Substitutions in an antibody Fv against a DUF1902 protein

The target is a DUF1902 domain-containing protein from Rhizobiaceae.

Target sequence: MKTVSIIVRALWDEDAGVWVASSHDIDGLALGAETVELLEKKALAAITDLIELNGVDSDLPEIPIHFMAEHLAKIPNPAF

Starting Fv: VH: QVQLVQSGAEVKKPGASVKVSCKAFGYTFTSHFIHWVRQAPGQGLEWVGWILSLYDSTNYAQKFQGRVTMTRDTSISTAYMELSRLRSDDTAVYYCARFLYGATPEVRAHYWGQGTMVTVSS VL: DIQMTQSPSSVSASVGDRVTIACRASQSISNELNWYQQRPGKAPQLLIYAASNLMSGVPSRFSGSGSGTDFTLTINSLQPEDFATYYCQQELSDTPTFGGGTKLEIK

Structure prediction before any mutation:
Amino acid sequence: MKTVSIIVRALWDEDAGVWVASSHDIDGLALGAETVELLEKKALAAITDLIELNGVDSDLPEIPIHFMAEHLAKIPNPAF
Amino acid sequence: QVQLVQSGAEVKKPGASVKVSCKAFGYTFTSHFIHWVRQAPGQGLEWVGWILSLYDSTNYAQKFQGRVTMTRDTSISTAYMELSRLRSDDTAVYYCARFLYGATPEVRAHYWGQGTMVTVSS
Amino acid sequence: DIQMTQSPSSVSASVGDRVTIACRASQSISNELNWYQQRPGKAPQLLIYAASNLMSGVPSRFSGSGSGTDFTLTINSLQPEDFATYYCQQELSDTPTFGGGTKLEIK
């Protein structure tokens, strides 16, 4: 199956206090960082390394990377 | 095989600048961090900064802000560190290093240049 | 910046001894800690990443443990080649800082 793009999900690990990156589209991607910005930079470098090691089934001259991060926040209710 | 080869030793006077090169072999240069770390004689390791060649993005230790510039030339797979307004306490061995962030030993490796001695004396 | 404090600054030990080196971070770094070995006149070499994972080719007498702020490197049954300086380093932040180092000397 040809790779069209790689989806990287960044999740905040509340217990560990870090952002963690993973992907279902590339095996071996697991890393953490203090900020989403650093995590993305690390993830792009790691994906390049994993592809150099394991190859990828893609004809594209550049592989699209979808970097997705989500953060849930709460505020005290000022009307309570 | 990944290899980093640095430029030769430098002797400089206070107030001068030095530019150290770090040529990379055996990997795709455009998507990786190159870190610069120095070690004064008899002292520990001190992080100077990094450059990520993909976006020409840099980050410097606060101590070196305003005196250090890190650049790269992807056409020759070379990173540079320039340190200006040199002082005697800048005397150190300067290392470049490639840090990899993969999850396994095969992709989590650090490659270090041989080091460049920079001596600042009157 | 996240400060990394190593202790002791030096250790005198004999071949066959067990040595433990401590590293403390000024704030939580999860498990994002590396250990390096540096022999005189050589560049540092990565021994352990992510607090406890040995690099390929590192002897099993080396081990790392800890998370959060407190970490240890343990060397069981010291060998002559283990006499070197050891550094911890955090990689959680944009400014990956090193500990001050621990020099391991033959007694």

Every structure and every effect on binding described here is a computed estimate, and none has been measured.

The first variant combines H:S31->L and H:L52->F (H: and L: mark the heavy and light chains, target residues have no prefix, and each chain is numbered sequentially). In CDR-H1 the serine hydrogen-bonds to T48, and in CDR-H2 the leucine rests against K41. Predicted binding improves, and this becomes the working design. H:F52 stays on K41 and H:H32 gains contact with A45, while H:L31 leaves T48 and H:T28 loses a hydrogen bond to E52. A ring may cover the lysine's hydrocarbon stem better, but this pair alone cannot show which substitution helps.

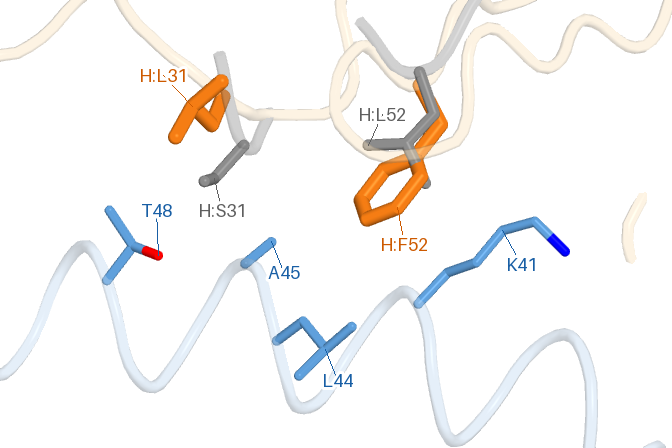
H:L52->F and H:S31->L, with old side chains in gray, new ones in orange, and target residues K41, L44, A45 and T48 in blue. Only one of the repeated predictions is pictured each time, with dashes for its possible hydrogen bonds; the text follows the consensus of the predictions, so the two can differ.

H:T28->K replaces a CDR-H1 threonine that now only grazes E52. The modelled interface is plausibly as stable as before, and the threonine stays. The lysine lies against E52 without forming a salt bridge, so bringing opposite charges together seems to earn little here.

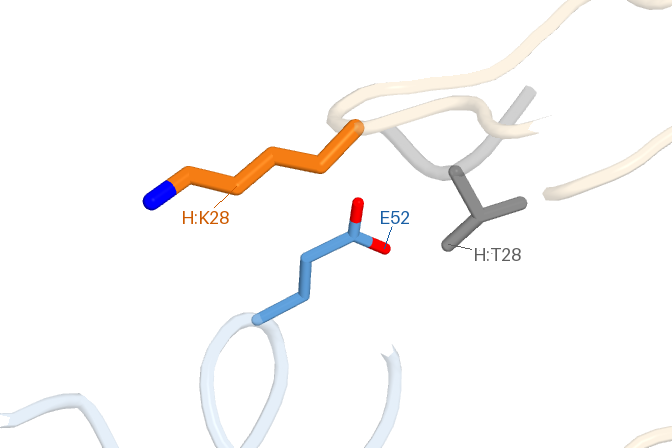
H:T28->K beside target residue E52.

H:F33->Y adds a hydroxyl to a CDR-H1 ring that sits against K41 and K42. This makes for a much worse predicted binder. The tyrosine keeps K41 but loses K42, and H:H32 comes away from A45. The ring probably fits too closely against the target helix to accommodate an extra polar group.

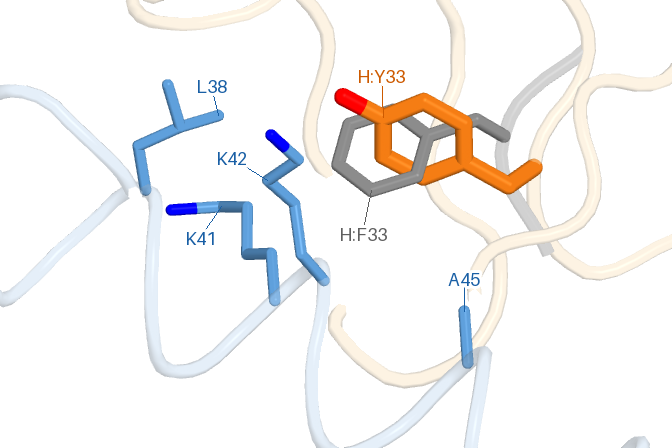
H:F33->Y with target residues L38, K41, K42 and A45.

In CDR-L3, L:S93->Y enlarges a residue that lightly brushes E34 and L38. Should the binder carry it, affinity is expected to fall. The tyrosine settles against E34, but L:E32 loses contact with G32, suggesting that the added bulk disturbs how the light chain sits.

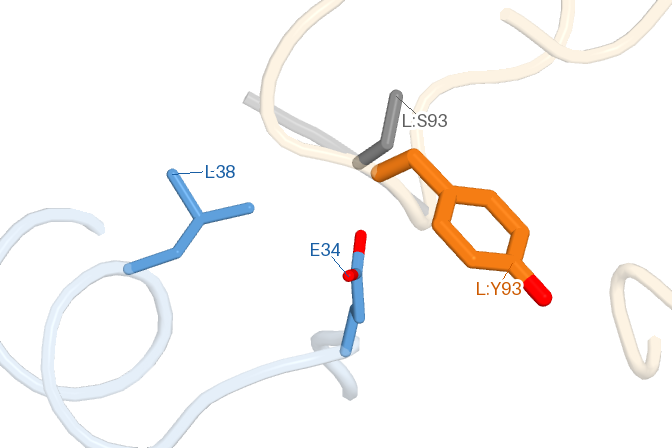
L:S93->Y near target residues E34 and L38.

The next variant pairs H:Y101->N with L:L92->E. The CDR-H3 tyrosine lies against K42, while the CDR-L3 leucine touches V18, A33 and E34 and shares a backbone hydrogen bond with E34. The prediction places this variant far below the working design. It yields no reliable bound arrangement, so there are no new contacts to read. Losing an aromatic ring could be costly, as could putting an acid beside E34, and the two effects cannot be separated.

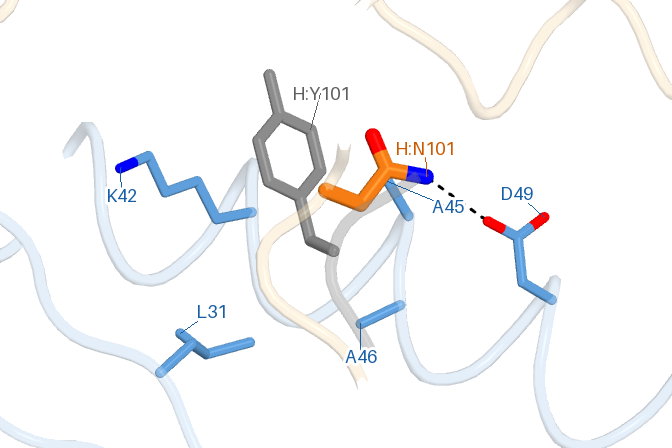
H:Y101->N with target residues L31, K42, A45, A46 and D49.

H:Y101->R changes only that tyrosine, the partner of K42. The binder is predicted to hold the target much more loosely than the working design does. The arginine gives up K42 and merely skims target residues L31 and A46, and new contacts from H:T28 to E52 and H:L31 to T48 do not compensate. A flexible positive side chain is probably a poor replacement for a ring lying against a lysine.

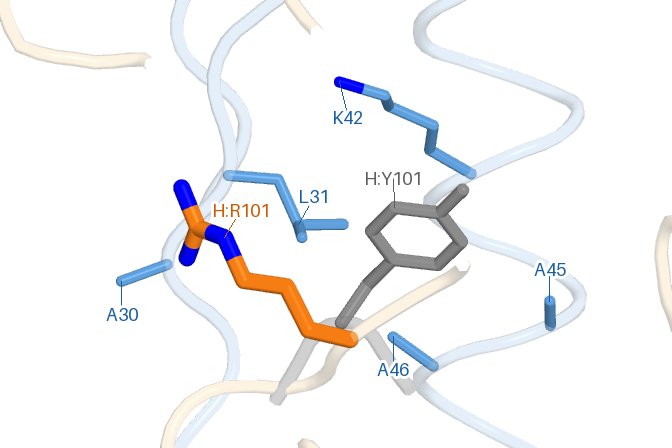
H:Y101->R with target residues A30, L31, K42, A45 and A46.

H:V107->L lengthens a CDR-H3 side chain that meets L50 and L53. Computed binding is essentially unchanged, so the valine is kept. Leucine touches the same residues, and this hydrophobic patch appears to accept either side chain.

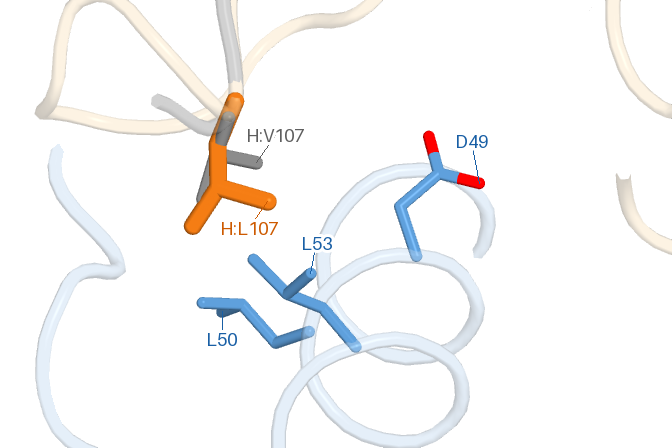
H:V107->L beside target residues D49, L50 and L53.

L:S30->L alters a CDR-L1 serine in contact with V18. The modelled interface is plausibly less stable afterward. The leucine reaches A16 as well as V18, and CDR-H1 gains contacts with E52 and T48. However, H:A103 loses a backbone hydrogen bond to G28, and L:E32 parts from G32, as it does with L:S93->Y. Extra bulk may shift the binder enough to trade valuable contacts for lesser ones.

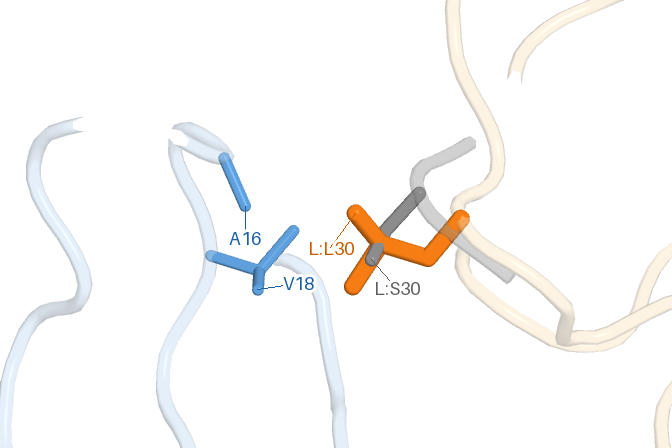
L:S30->L near target residues A16 and V18.

H:F33->T and H:L54->F come together, replacing the ring against K41 and K42 and a CDR-H2 leucine against L44. They make for a far worse binder in the prediction, with no trustworthy placement on the target. Given the result of H:F33->Y, removing that ring is a reasonable suspect, although H:L54->F may also contribute.

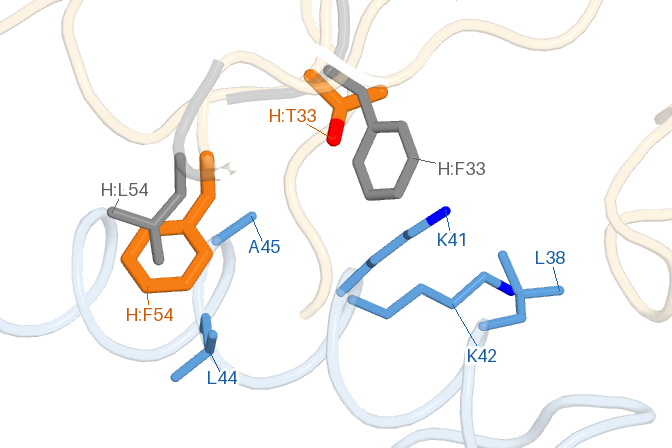
H:F33->T and H:L54->F with target residues L38, K41, K42, L44 and A45.

H:F52->W enlarges the ring resting on K41. With this substitution, predicted affinity falls. Tryptophan touches both K41 and L44, but its neighbors suffer: H:H32 loses A45, H:F33 loses K42 and H:Y55 loses L44. The double ring likely crowds the loops that share this helix, and phenylalanine stays.

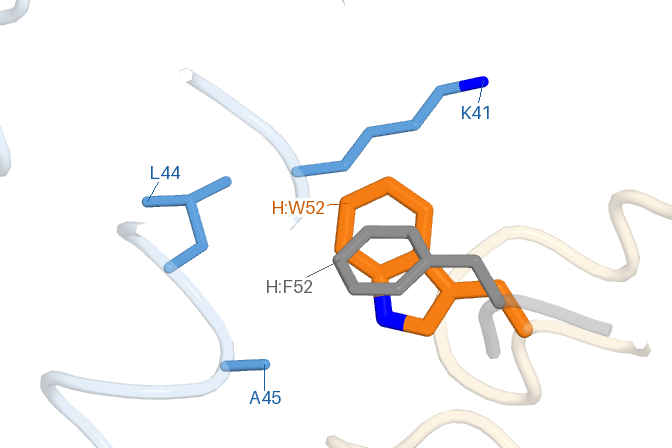
H:F52->W with target residues K41, L44 and A45.

H:L31->S returns the starting serine to a position where leucine has no consistent target contact. The prediction ranks it above the working design, which it replaces. The serine touches T48 again, and H:T28 recovers its hydrogen bonds to E52, probably because a small residue lets CDR-H1 settle against the helix. The design now differs from the start only by H:L52->F, so that substitution accounts for the first variant's gain.

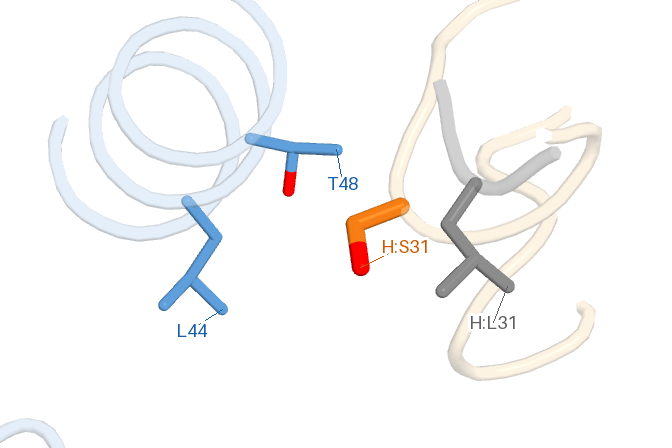
H:L31->S near target residues L44 and T48.

Another variant joins H:S31->Y, at the serine touching T48, with H:Y55->M, at a CDR-H2 tyrosine lying across K41 and L44. The binder's predicted hold on the target loosens. H:Y31 still meets T48, whereas H:M55 makes no lasting contact. Either bulk at H:31 or the loss of the ring at H:55 could be responsible.

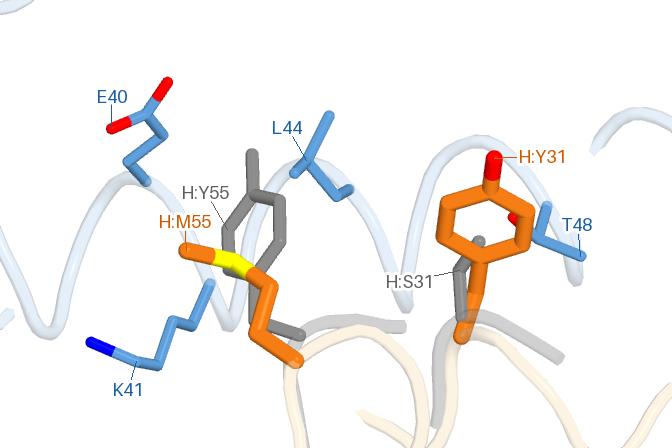
H:S31->Y and H:Y55->M with target residues E40, K41, L44 and T48.

H:Y55->L removes the same ring from K41 and L44 while leaving H:S31 alone. Predicted binding is about the same, and the working design stands. Leucine only grazes K41 and H:T28 loses a hydrogen bond to E52, while H:F33 gains A45. The ring thus seems dispensable, which casts some suspicion on H:S31->Y in the preceding pair, though methionine need not behave like leucine.

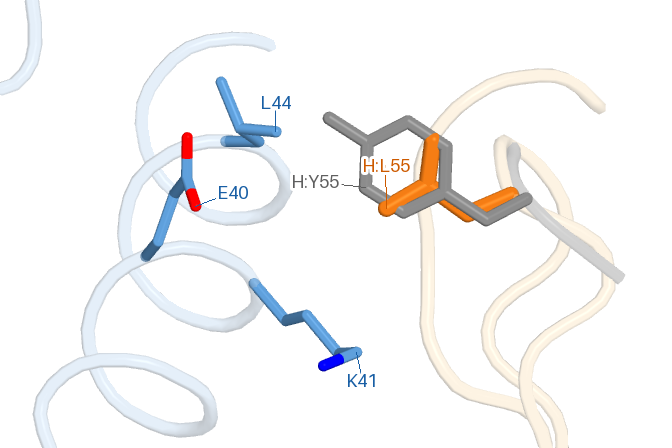
H:Y55->L beside target residues E40, K41 and L44.

H:Y55->W instead puts a larger ring where the tyrosine meets K41 and L44. The computed interface is plausibly just as stable, so tyrosine is retained. Tryptophan keeps both contacts and adds E40, suggesting that coverage at this position matters little.

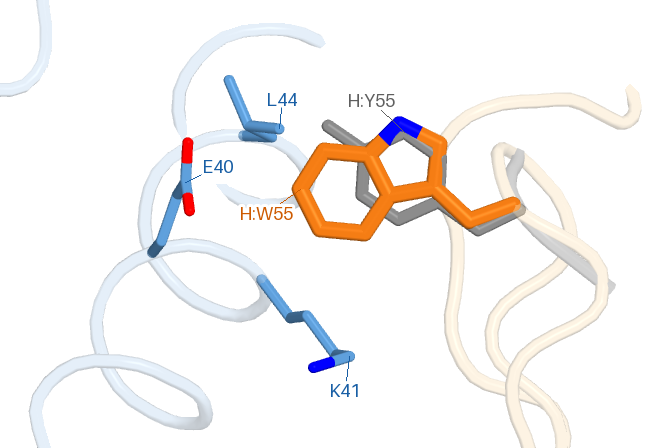
H:Y55->W beside target residues E40, K41 and L44.

H:S53->I changes a CDR-H2 serine that has no regular partner on the target. Should the binder carry it, affinity is expected to rise, and it joins the working design. The isoleucine makes no consistent target contact either, yet H:S31 gains a hydrogen bond to T48, H:H32 presses against D49 and H:Y55 reaches E40. Direct contact cannot explain the result; the branched side chain may brace the neighboring loops.

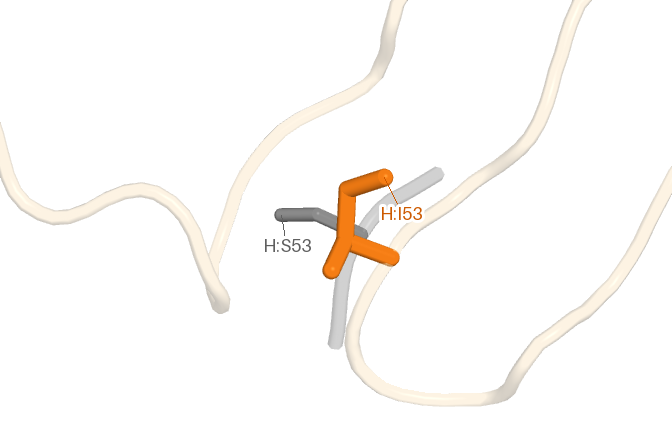
H:S53->I, with no target residue near enough to be drawn.

The best design overall carries H:L52->F and H:S53->I. It ranks far above the start in predicted binding, and its interface is modelled with confidence.

Final Fv: VH: QVQLVQSGAEVKKPGASVKVSCKAFGYTFTSHFIHWVRQAPGQGLEWVGWIFILYDSTNYAQKFQGRVTMTRDTSISTAYMELSRLRSDDTAVYYCARFLYGATPEVRAHYWGQGTMVTVSS VL: DIQMTQSPSSVSASVGDRVTIACRASQSISNELNWYQQRPGKAPQLLIYAASNLMSGVPSRFSGSGSGTDFTLTINSLQPEDFATYYCQQELSDTPTFGGGTKLEIK

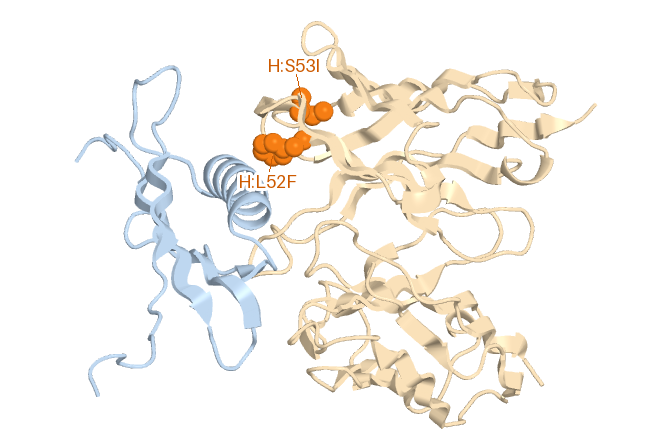
The final complex, with the target in pale blue, the binder in pale orange and the side chains that differ from the start as orange spheres.

The predictions favor a binder that fits closely along the target's helical stretch from L38 to L53. Aromatic rings suit K41 and K42: phenylalanine at H:33 and H:52, and tyrosine at H:101. Farther along, polar residues take over, with a small H:S31 hydrogen-bonding to T48, H:T28 to E52 and H:H32 to D49, which also forms a salt bridge with H:R98. The roles of H:H32 and H:R98 rest on modelled contacts alone, and H:28 tolerates lysine. Valine or leucine at H:107 covers L50 and L53, and isoleucine is preferred to serine at H:53, away from direct contact. H:55 accepts tyrosine, leucine or tryptophan about equally. In the light chain, L:L92 supplies a hydrophobic side chain against V18 and A33 and a backbone hydrogen bond to E34, though it is never varied alone.

The predictions disfavor a hydroxyl on the H:33 ring, arginine at H:101, tryptophan at H:52, and the bulkier side chains tried at H:31, L:30 and L:93. On this target, a larger residue that gains a contact of its own often costs the binder contacts elsewhere.